# Side-chain chemistry at the interface of a minibinder and a minor tail protein

A lone tryptophan, set in a strand, is the most distinctive residue of the site examined here on the target, a minor tail protein. The rest of the site is built from helices, loops and further strands, and it faces a 93-residue minibinder.

Target sequence: MSDDDQTAPKPYALDDPTVLRLGKFLRNTPLSNNQFAPIPDPLSELVAQAVCNYTQDLVWSGEVRDFVPLGHWEATPDLGDVQVETVSGEVTRMIHRVTGISVLGESPDQAWKLLRERVRQHNG

Starting binder sequence: GLAPYVDVEFRTKRGVSRDARFKREKVDPSSKKSLEDRYLKVIAIELKAQLKKMGISSLSREILYELLKRFFEEEPGLRFEVVKVRYVSEEEQ

Predicted starting complex, target first:
């Protein structure tokens, strides 16, 4: 559970040694078609940074122009309880802002059902 | 009856927990590899949208999925591992 963390995760900076190493790795690793990913060389570290931060619940906010915790990257809707991000017709993220509980579902309806279950379990 | 969905809790070594609901037909719920692979496909969609906000629009979800597989093979300490699987019954729908 994200609420069980004893320390807030520190964002991976672009110059973090892990990000630099993985950025170099990503631009030098061949794909299954024996070709390299179409990432301009100076941007592979940005891809590595994004993935590293994603594993810590940190996501890019265009508004802040930095990595922020889940539930912080968008303006608060009038409801205030649940933040919804529909990435495509195939994936929906929902975040209960009060508890910080975050779920992914393969539709908005299914993400909502999972979130309600997890929030109920958290409050019990 | 067959449960139409499975709920899966993933966790990293640092204790970050993630919950996802998958369609039962898309996964083998008894296979951690199947569940982890499905999760990578789903998060590739979300990461593609984030990368676009960062100015990187050259990666398809399919390419990003392949990159994520290699990323977590190279850095297994960051990967999401299956912790718990629960079938979602038709009565819960």
């Amino acid at each position: 559970m994200s609420d069980d963390d004893q320390t807030a995760p520190k964002p991976y900076a672009l110059d973090d040694p892990t990000v630099l190493r993985l950025g170099k790795f990503l631009r030098n690793t061949p794909l299954s078609n024996n070709q390299f990913a179409p990432i301009p060389d100076p941007l592979s570290e940005l891809v590595a940074q994004a993935v590293c931060n994603y594993t810590q619940d940190l996501v890019w906010s265009g508004e802040v122009r930095d990595f922020v915790p889940l539930g912080h990257w968008e303006a608060t809707p009038d409801l205030g309880d649940v933040q919804v991000e529909t990435v495509s017709g195939e994936v929906t993220r929902m975040i209960h802002r009060v508890t910080g509980i975050s779920v992914l579902g393969e539709s908005p309806d299914q993400a909502w059902k999972l979130l309600r279950e997890r929030v109920r379990q958290h409050n019990g | 009856g067959l449960a139409p969905y499975v709920d899966v809790e993933f966790r990293t070594k640092r204790g970050v927990s993630r919950d996802a609901r998958f369609k039962r037909e898309k996964v083998d719920p008894s296979s951690k590899k199947s569940l982890e692979d499905r999760y990578l496909k789903v998060i590739a969609i979300e990461l593609k949208a984030q990368l676009k906000k960062m100015g990187i629009s050259s990666l398809s979800r399919e390419i990003l999925y392949e990159l994520l597989k290699r990323f977590f093979e190279e850095e297994p300490g960051l990967r999401f591992e299956v912790v718990k699987v629960r079938y979602v019954s038709e009565e819960e729908q």

All structures and effects are computed rather than measured, with each effect obtained by comparing modelled interfaces. Every design is made from, and judged against, the best one so far, called the template.

## G15E and A49V

The predicted effect of G15E with A49V is strongly negative. Binder position 15, in the second strand, has no stable target contact in either form. Ala49, in the binder's first helix, grazes target Val87, whereas valine finds no lasting partner. These small differences do not explain so large a decline, and the starting design remains the template.

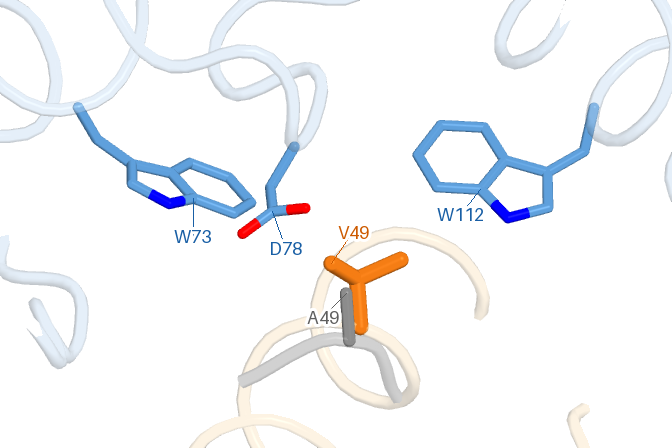
A49V near target Trp73, Asp78 and Trp112, with the old binder superposed on the new pose, the old side chain gray, the new one orange and target residues blue. These views use one predicted model apiece and draw its polar contacts as dashes; the text goes by what most predictions agree on, which may be fewer bonds.

## K23R and I56V

Together, K23R and I56V give a better predicted binder. In the second strand, arginine turns a marginal contact with target Glu106 into a salt bridge. At loop position 56, valine keeps target Leu43 and exchanges Val47 for Leu46. Either the charge pairing or the altered packing could be responsible, and both mutations enter the template.

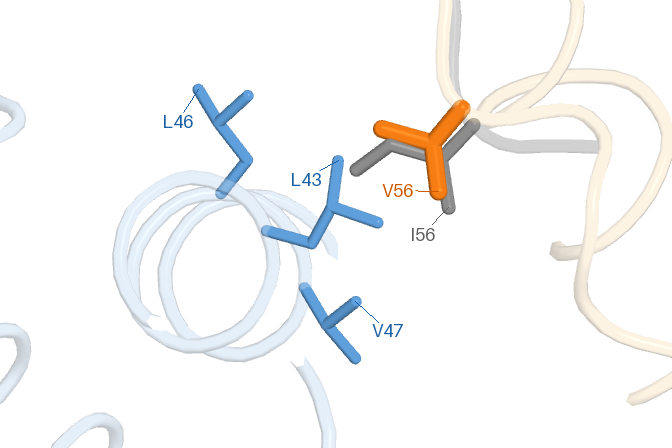
I56V beside target Leu43, Leu46 and Val47.

## R18F and E46K

The design carrying R18F and E46K underperforms severely in silico and is discarded. In the template, strand residue Arg18 pairs with target Asp57, while Glu46, in the first helix, forms a hydrogen bond to target Tyr54 and a salt bridge to target Arg93. The mutant cannot be placed reliably, perhaps because both charge pairs are removed and lysine would face a positive residue.

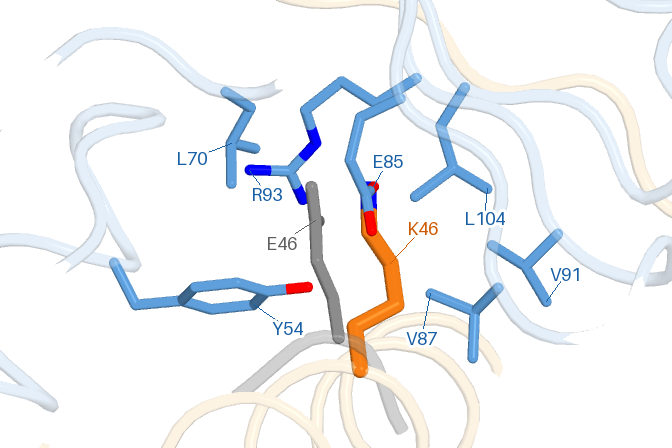
E46K among target residues including Tyr54, Glu85 and Arg93.

## R70M and E75L

With R70M and E75L, the binder is predicted to bind much more weakly, so neither is kept. Met70, in the second helix, still lies against target Phe25, Thr29 and Leu31 but lacks arginine's hydrogen bond to the Pro30 backbone. In the following binder loop, Leu75 retains target Leu22 and loses the salt bridge to target Arg21. Nonpolar contact alone appears insufficient at one or both positions.

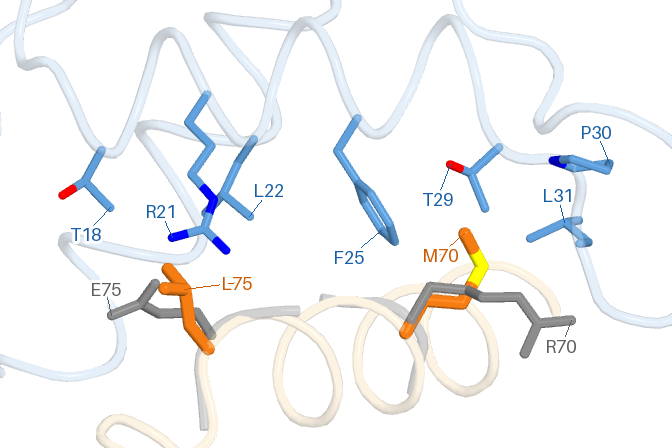
R70M and E75L with target Arg21, Leu22, Phe25, Thr29, Pro30 and Leu31.

## R38F

R38F leaves predicted binding essentially unchanged. Arg38, in the binder's first helix, forms a salt bridge with target Glu106, while phenylalanine makes no persistent contact. The bridge seems dispensable, possibly because binder Arg23 engages the same glutamate. The template keeps its arginine.

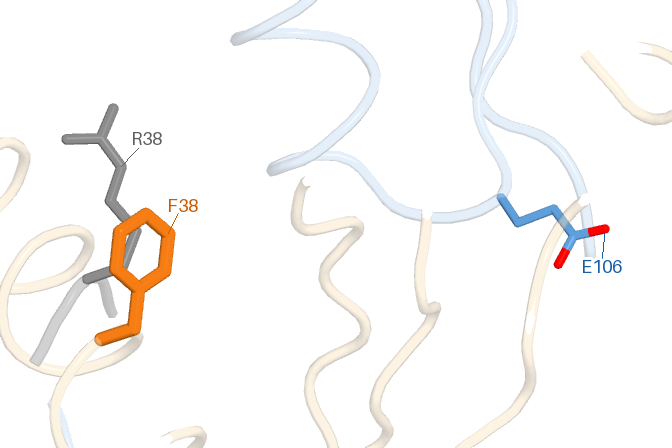
R38F beside target Glu106.

## V56Y and E74D

A far poorer predicted binder results from V56Y and E74D, and the template stands. The binder's Tyr56 touches target Leu43 and Val47 instead of Leu43 and Leu46. In the second helix, Asp74 preserves the salt bridge to target Arg21 but gives up glutamate's packing against Leu22 and Phe25. The shorter acid, the bulkier loop residue or both may be at fault.

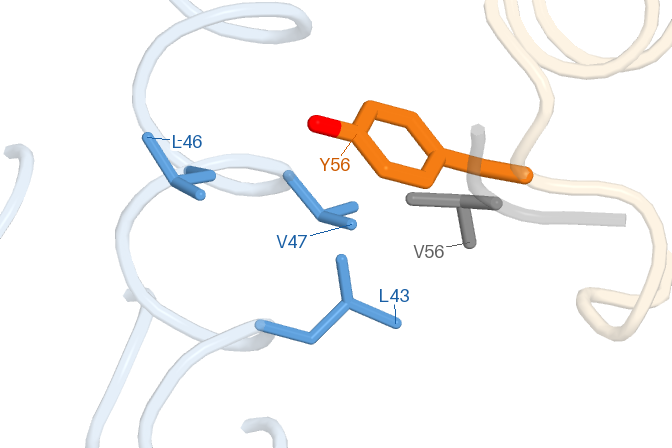
V56Y with target Leu43, Leu46 and Val47.

## Q50F

On its own, Q50F has a negative predicted effect and is dropped. Gln50, in the binder's first helix, rests on target Val59 and hydrogen-bonds to the backbone of Trp60, the site's tryptophan. Phenylalanine reaches target Tyr54 and Leu70 as well as Val59 but cannot form that bond, which suggests that the added packing does not repay the polar loss.

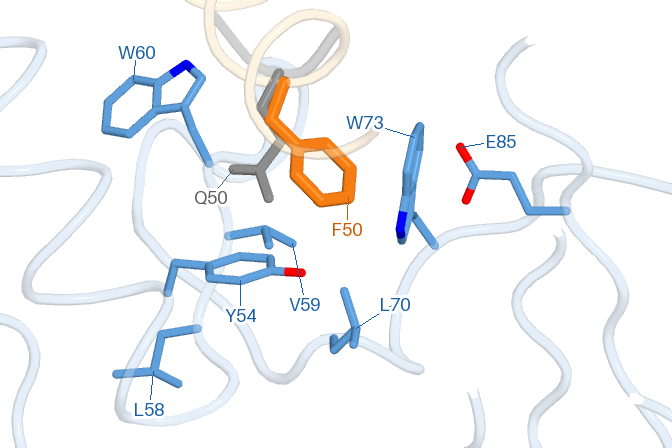
Q50F amid target Tyr54, Val59, Trp60 and Leu70.

## L68F and E75L

Combining L68F with E75L greatly weakens predicted binding, and the pair is set aside. Binder position 68, in the second helix, contacts target Val51 with either side chain. Leu75 again stays on target Leu22 while forfeiting the bridge to target Arg21. Two large declines now share E75L, implicating that charge pair, although neither isolates it.

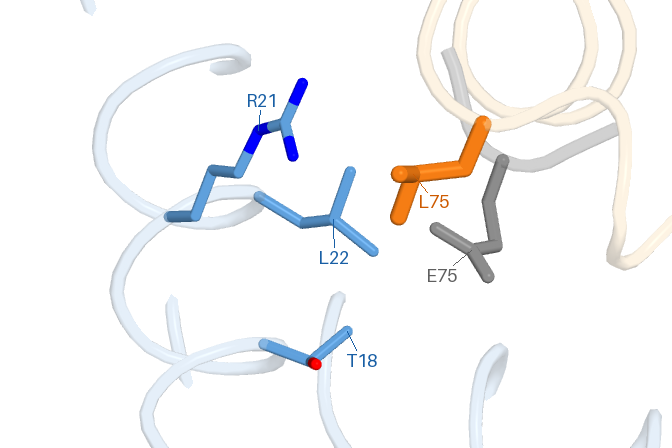
E75L near target Thr18, Arg21 and Leu22.

## D19F

The D19F design is predicted to bind more tightly and becomes the template. Binder Asp19, in the second strand, pairs through its backbone with target Ser102 and Leu104 and forms a salt bridge with Arg118. Phenylalanine sacrifices the bridge but keeps the backbone bonds and the packing against Arg118, adding target Ile101 and Val103. Covering these nonpolar side chains is apparently worth more than the charge pair.

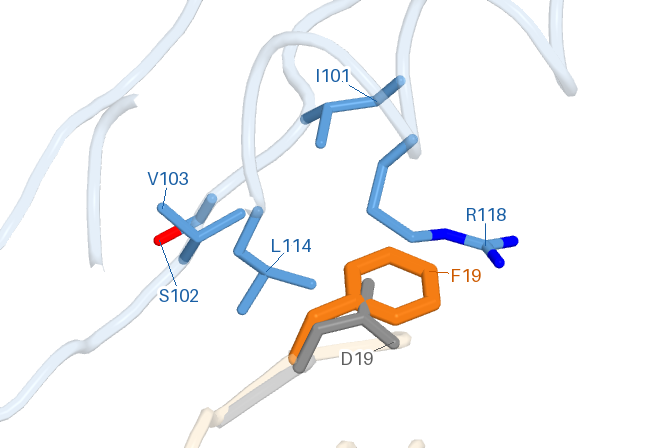
D19F with target Ile101, Ser102, Val103, Leu114 and Arg118.

## L51W and E74F

L51W with E74F underperforms in silico and is not carried forward. In the binder's first helix, Trp51 retains target Val47 but loses leucine's contact with Ala50. Binder Phe74 lies against target Arg21, Leu22 and Phe25, without a charge to complement the arginine. The cost could come from that missing bridge or from fitting tryptophan between helices.

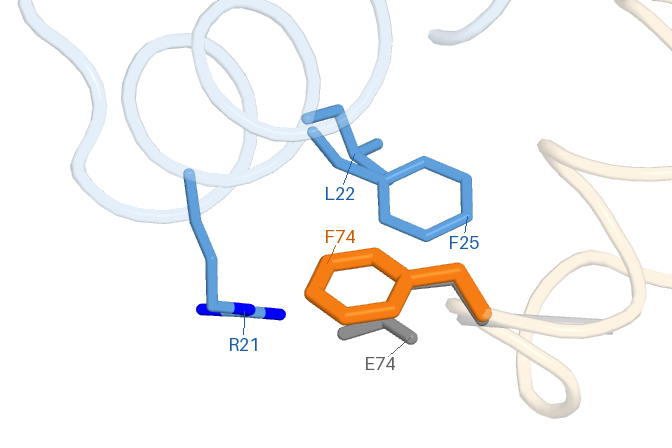
E74F beside target Arg21, Leu22 and Phe25.

## F71E and L78E

For F71E and L78E, the predicted effect is sharply negative, leaving the template as it is. Phe71, in the binder's second helix, sits among target Leu22, Leu26, Val51 and Cys52, while loop residue Leu78 only skims the target. No dependable arrangement emerges for the mutant. Burying a carboxylate in that hydrophobic patch is a plausible cause, though L78E may contribute.

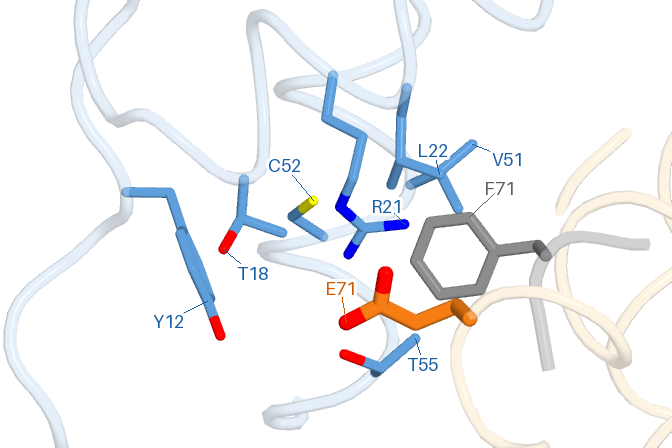
F71E with target residues including Leu22, Val51 and Cys52.

## L59W and Q93L

Introducing L59W and Q93L yields a poorer predicted binder, and neither is retained. At binder loop position 59, tryptophan keeps target Ile39 and trades Pro38 for Val47, while nearby binder residues lose some packing. At the binder's terminus, leucine cannot make glutamine's hydrogen bond to target Gln110. Either disturbance might account for the result.

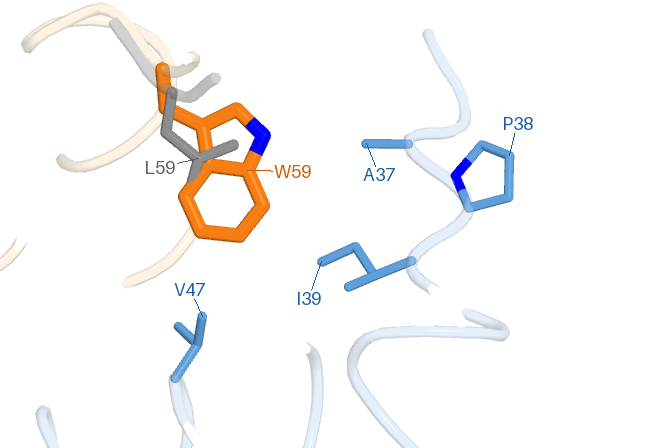
L59W near target Ala37, Pro38, Ile39 and Val47.

## R21I and F71L

The R21I and F71L design is predicted to bind far more weakly and is rejected. The binder's own Arg21, in the second strand, hydrogen-bonds to target Gln110 and lies against Leu114. Isoleucine loses both interactions, although it still touches Gln110 and pairs with the target backbone. Binder Leu71 stays in the hydrophobic patch, exchanging target Cys52 for Phe25. This comparison cannot apportion the loss.

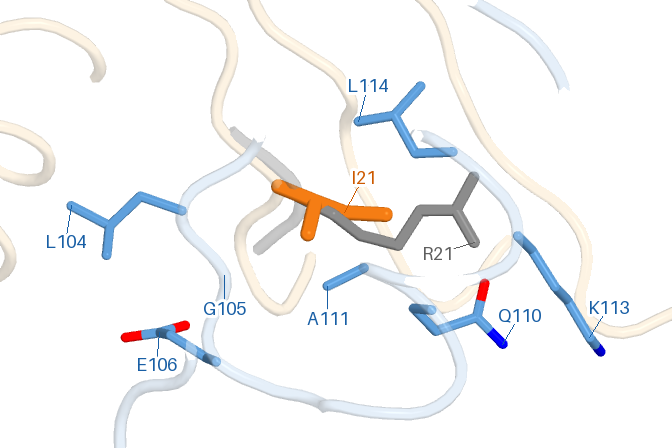
R21I alongside target Leu104, Glu106, Gln110 and Leu114.

## F22L and E46M

With F22L and E46M, the design outperforms the template in silico and replaces it. Leu22, in the binder's second strand, settles against target Glu106, which phenylalanine only brushes. Binder Met46 abandons the polar bonds to target Tyr54 and Arg93 and instead nestles among Glu85, Val87, Val91, Arg93 and Leu104. A flexible, neutral chain may suit this mixed surface, but the gain belongs to the pair.

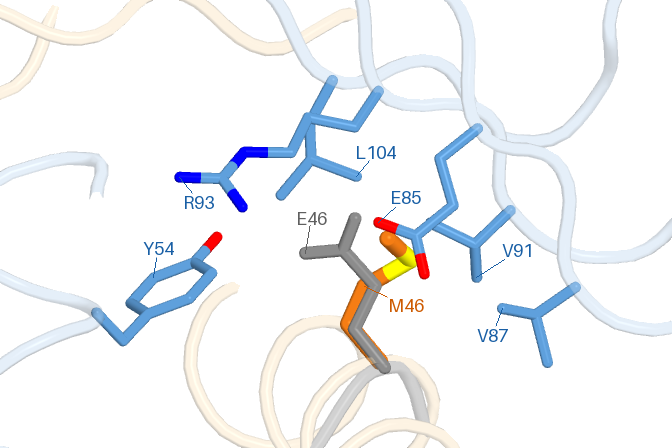
E46M among target Tyr54, Glu85, Val87, Val91, Arg93 and Leu104.

## M46K

M46K produces a poorer predicted binder, so methionine stays. The binder shifts on the target, and Lys46 leaves methionine's partners for target Tyr54, Glu74 and the backbone of Trp73. A positive charge is probably unwelcome beside target Arg93 and the neighboring valines, a reading consistent with the earlier E46K design.

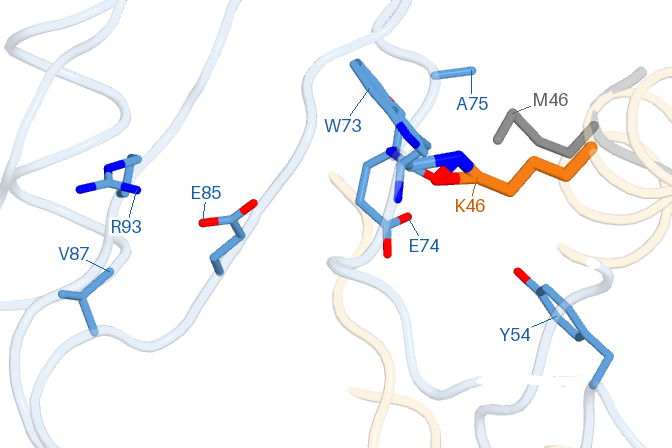
M46K with target Tyr54, Trp73, Glu74, Val87 and Arg93.

## I63A and E74T

The predicted effect of I63A with E74T is negative, and the template is unaltered. In the binder's second helix, position 63 swaps a faint contact with target Ala37 for packing against Phe36. Binder Thr74 keeps target Leu22 but loses Phe25 and the Arg21 salt bridge. Every replacement of Glu74 thus accompanies a decline, suggesting that both length and charge matter, though each comes with a second mutation.

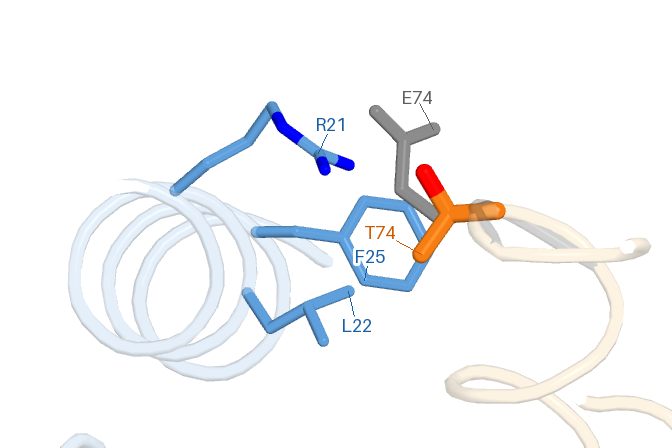
E74T near target Arg21, Leu22 and Phe25.

## R14I and F71L

R14I and F71L are jointly about neutral in silico and are not adopted. Binder loop position 14 loses only a glancing contact with target Tyr12. Binder Leu71 keeps target Leu22, Leu26 and Val51 while releasing Cys52. Leucine therefore seems tolerable here, pointing to R21I as the likelier source of the earlier loss, albeit on a different template.

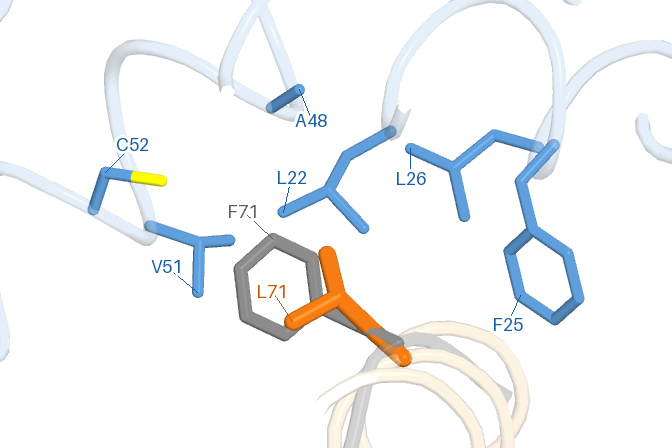
F71L amid target Leu22, Phe25, Leu26, Ala48, Val51 and Cys52.

## The resulting complex

The best design overall carries D19F, F22L, K23R, E46M and I56V. It is a far better predicted binder than the starting design, and its interface is modelled with confidence.

Final binder sequence: GLAPYVDVEFRTKRGVSRFARLRREKVDPSSKKSLEDRYLKVIAIMLKAQLKKMGVSSLSREILYELLKRFFEEEPGLRFEVVKVRYVSEEEQ

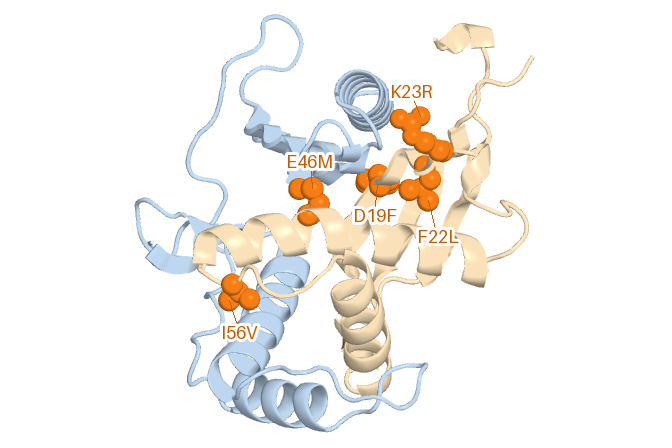
The whole final complex, with the target pale blue, the binder pale orange and side chains that differ from the start as orange spheres.

## What the target asks of a binder

The predictions favor a binder strand paired with the target backbone from Ser102 to Glu106, with phenylalanine at position 19 covering the adjacent nonpolar surface. This is the only gain traced to a single mutation. Arginine appears preferred at binder position 21, while binder Leu22 and Arg23, both facing target Glu106, are supported only as members of paired mutations. The same caution applies to neutral Met46 and compact Val56.

On the binder's helical face, the predictions favor Gln50 for its bond to the target's Trp60 backbone, and a hydrophobic residue, phenylalanine or leucine, at position 71. Glutamates at 74 and 75 seem best suited to target Arg21, whereas the salt bridge from binder Arg38 looks optional.

The clearest choices to avoid are lysine at 46 and phenylalanine at 50. Paired mutations also argue, less directly, against a charge at 71, against shortening or neutralizing the acids facing target Arg21, and against large aromatic side chains at binder positions 51, 56 and 59.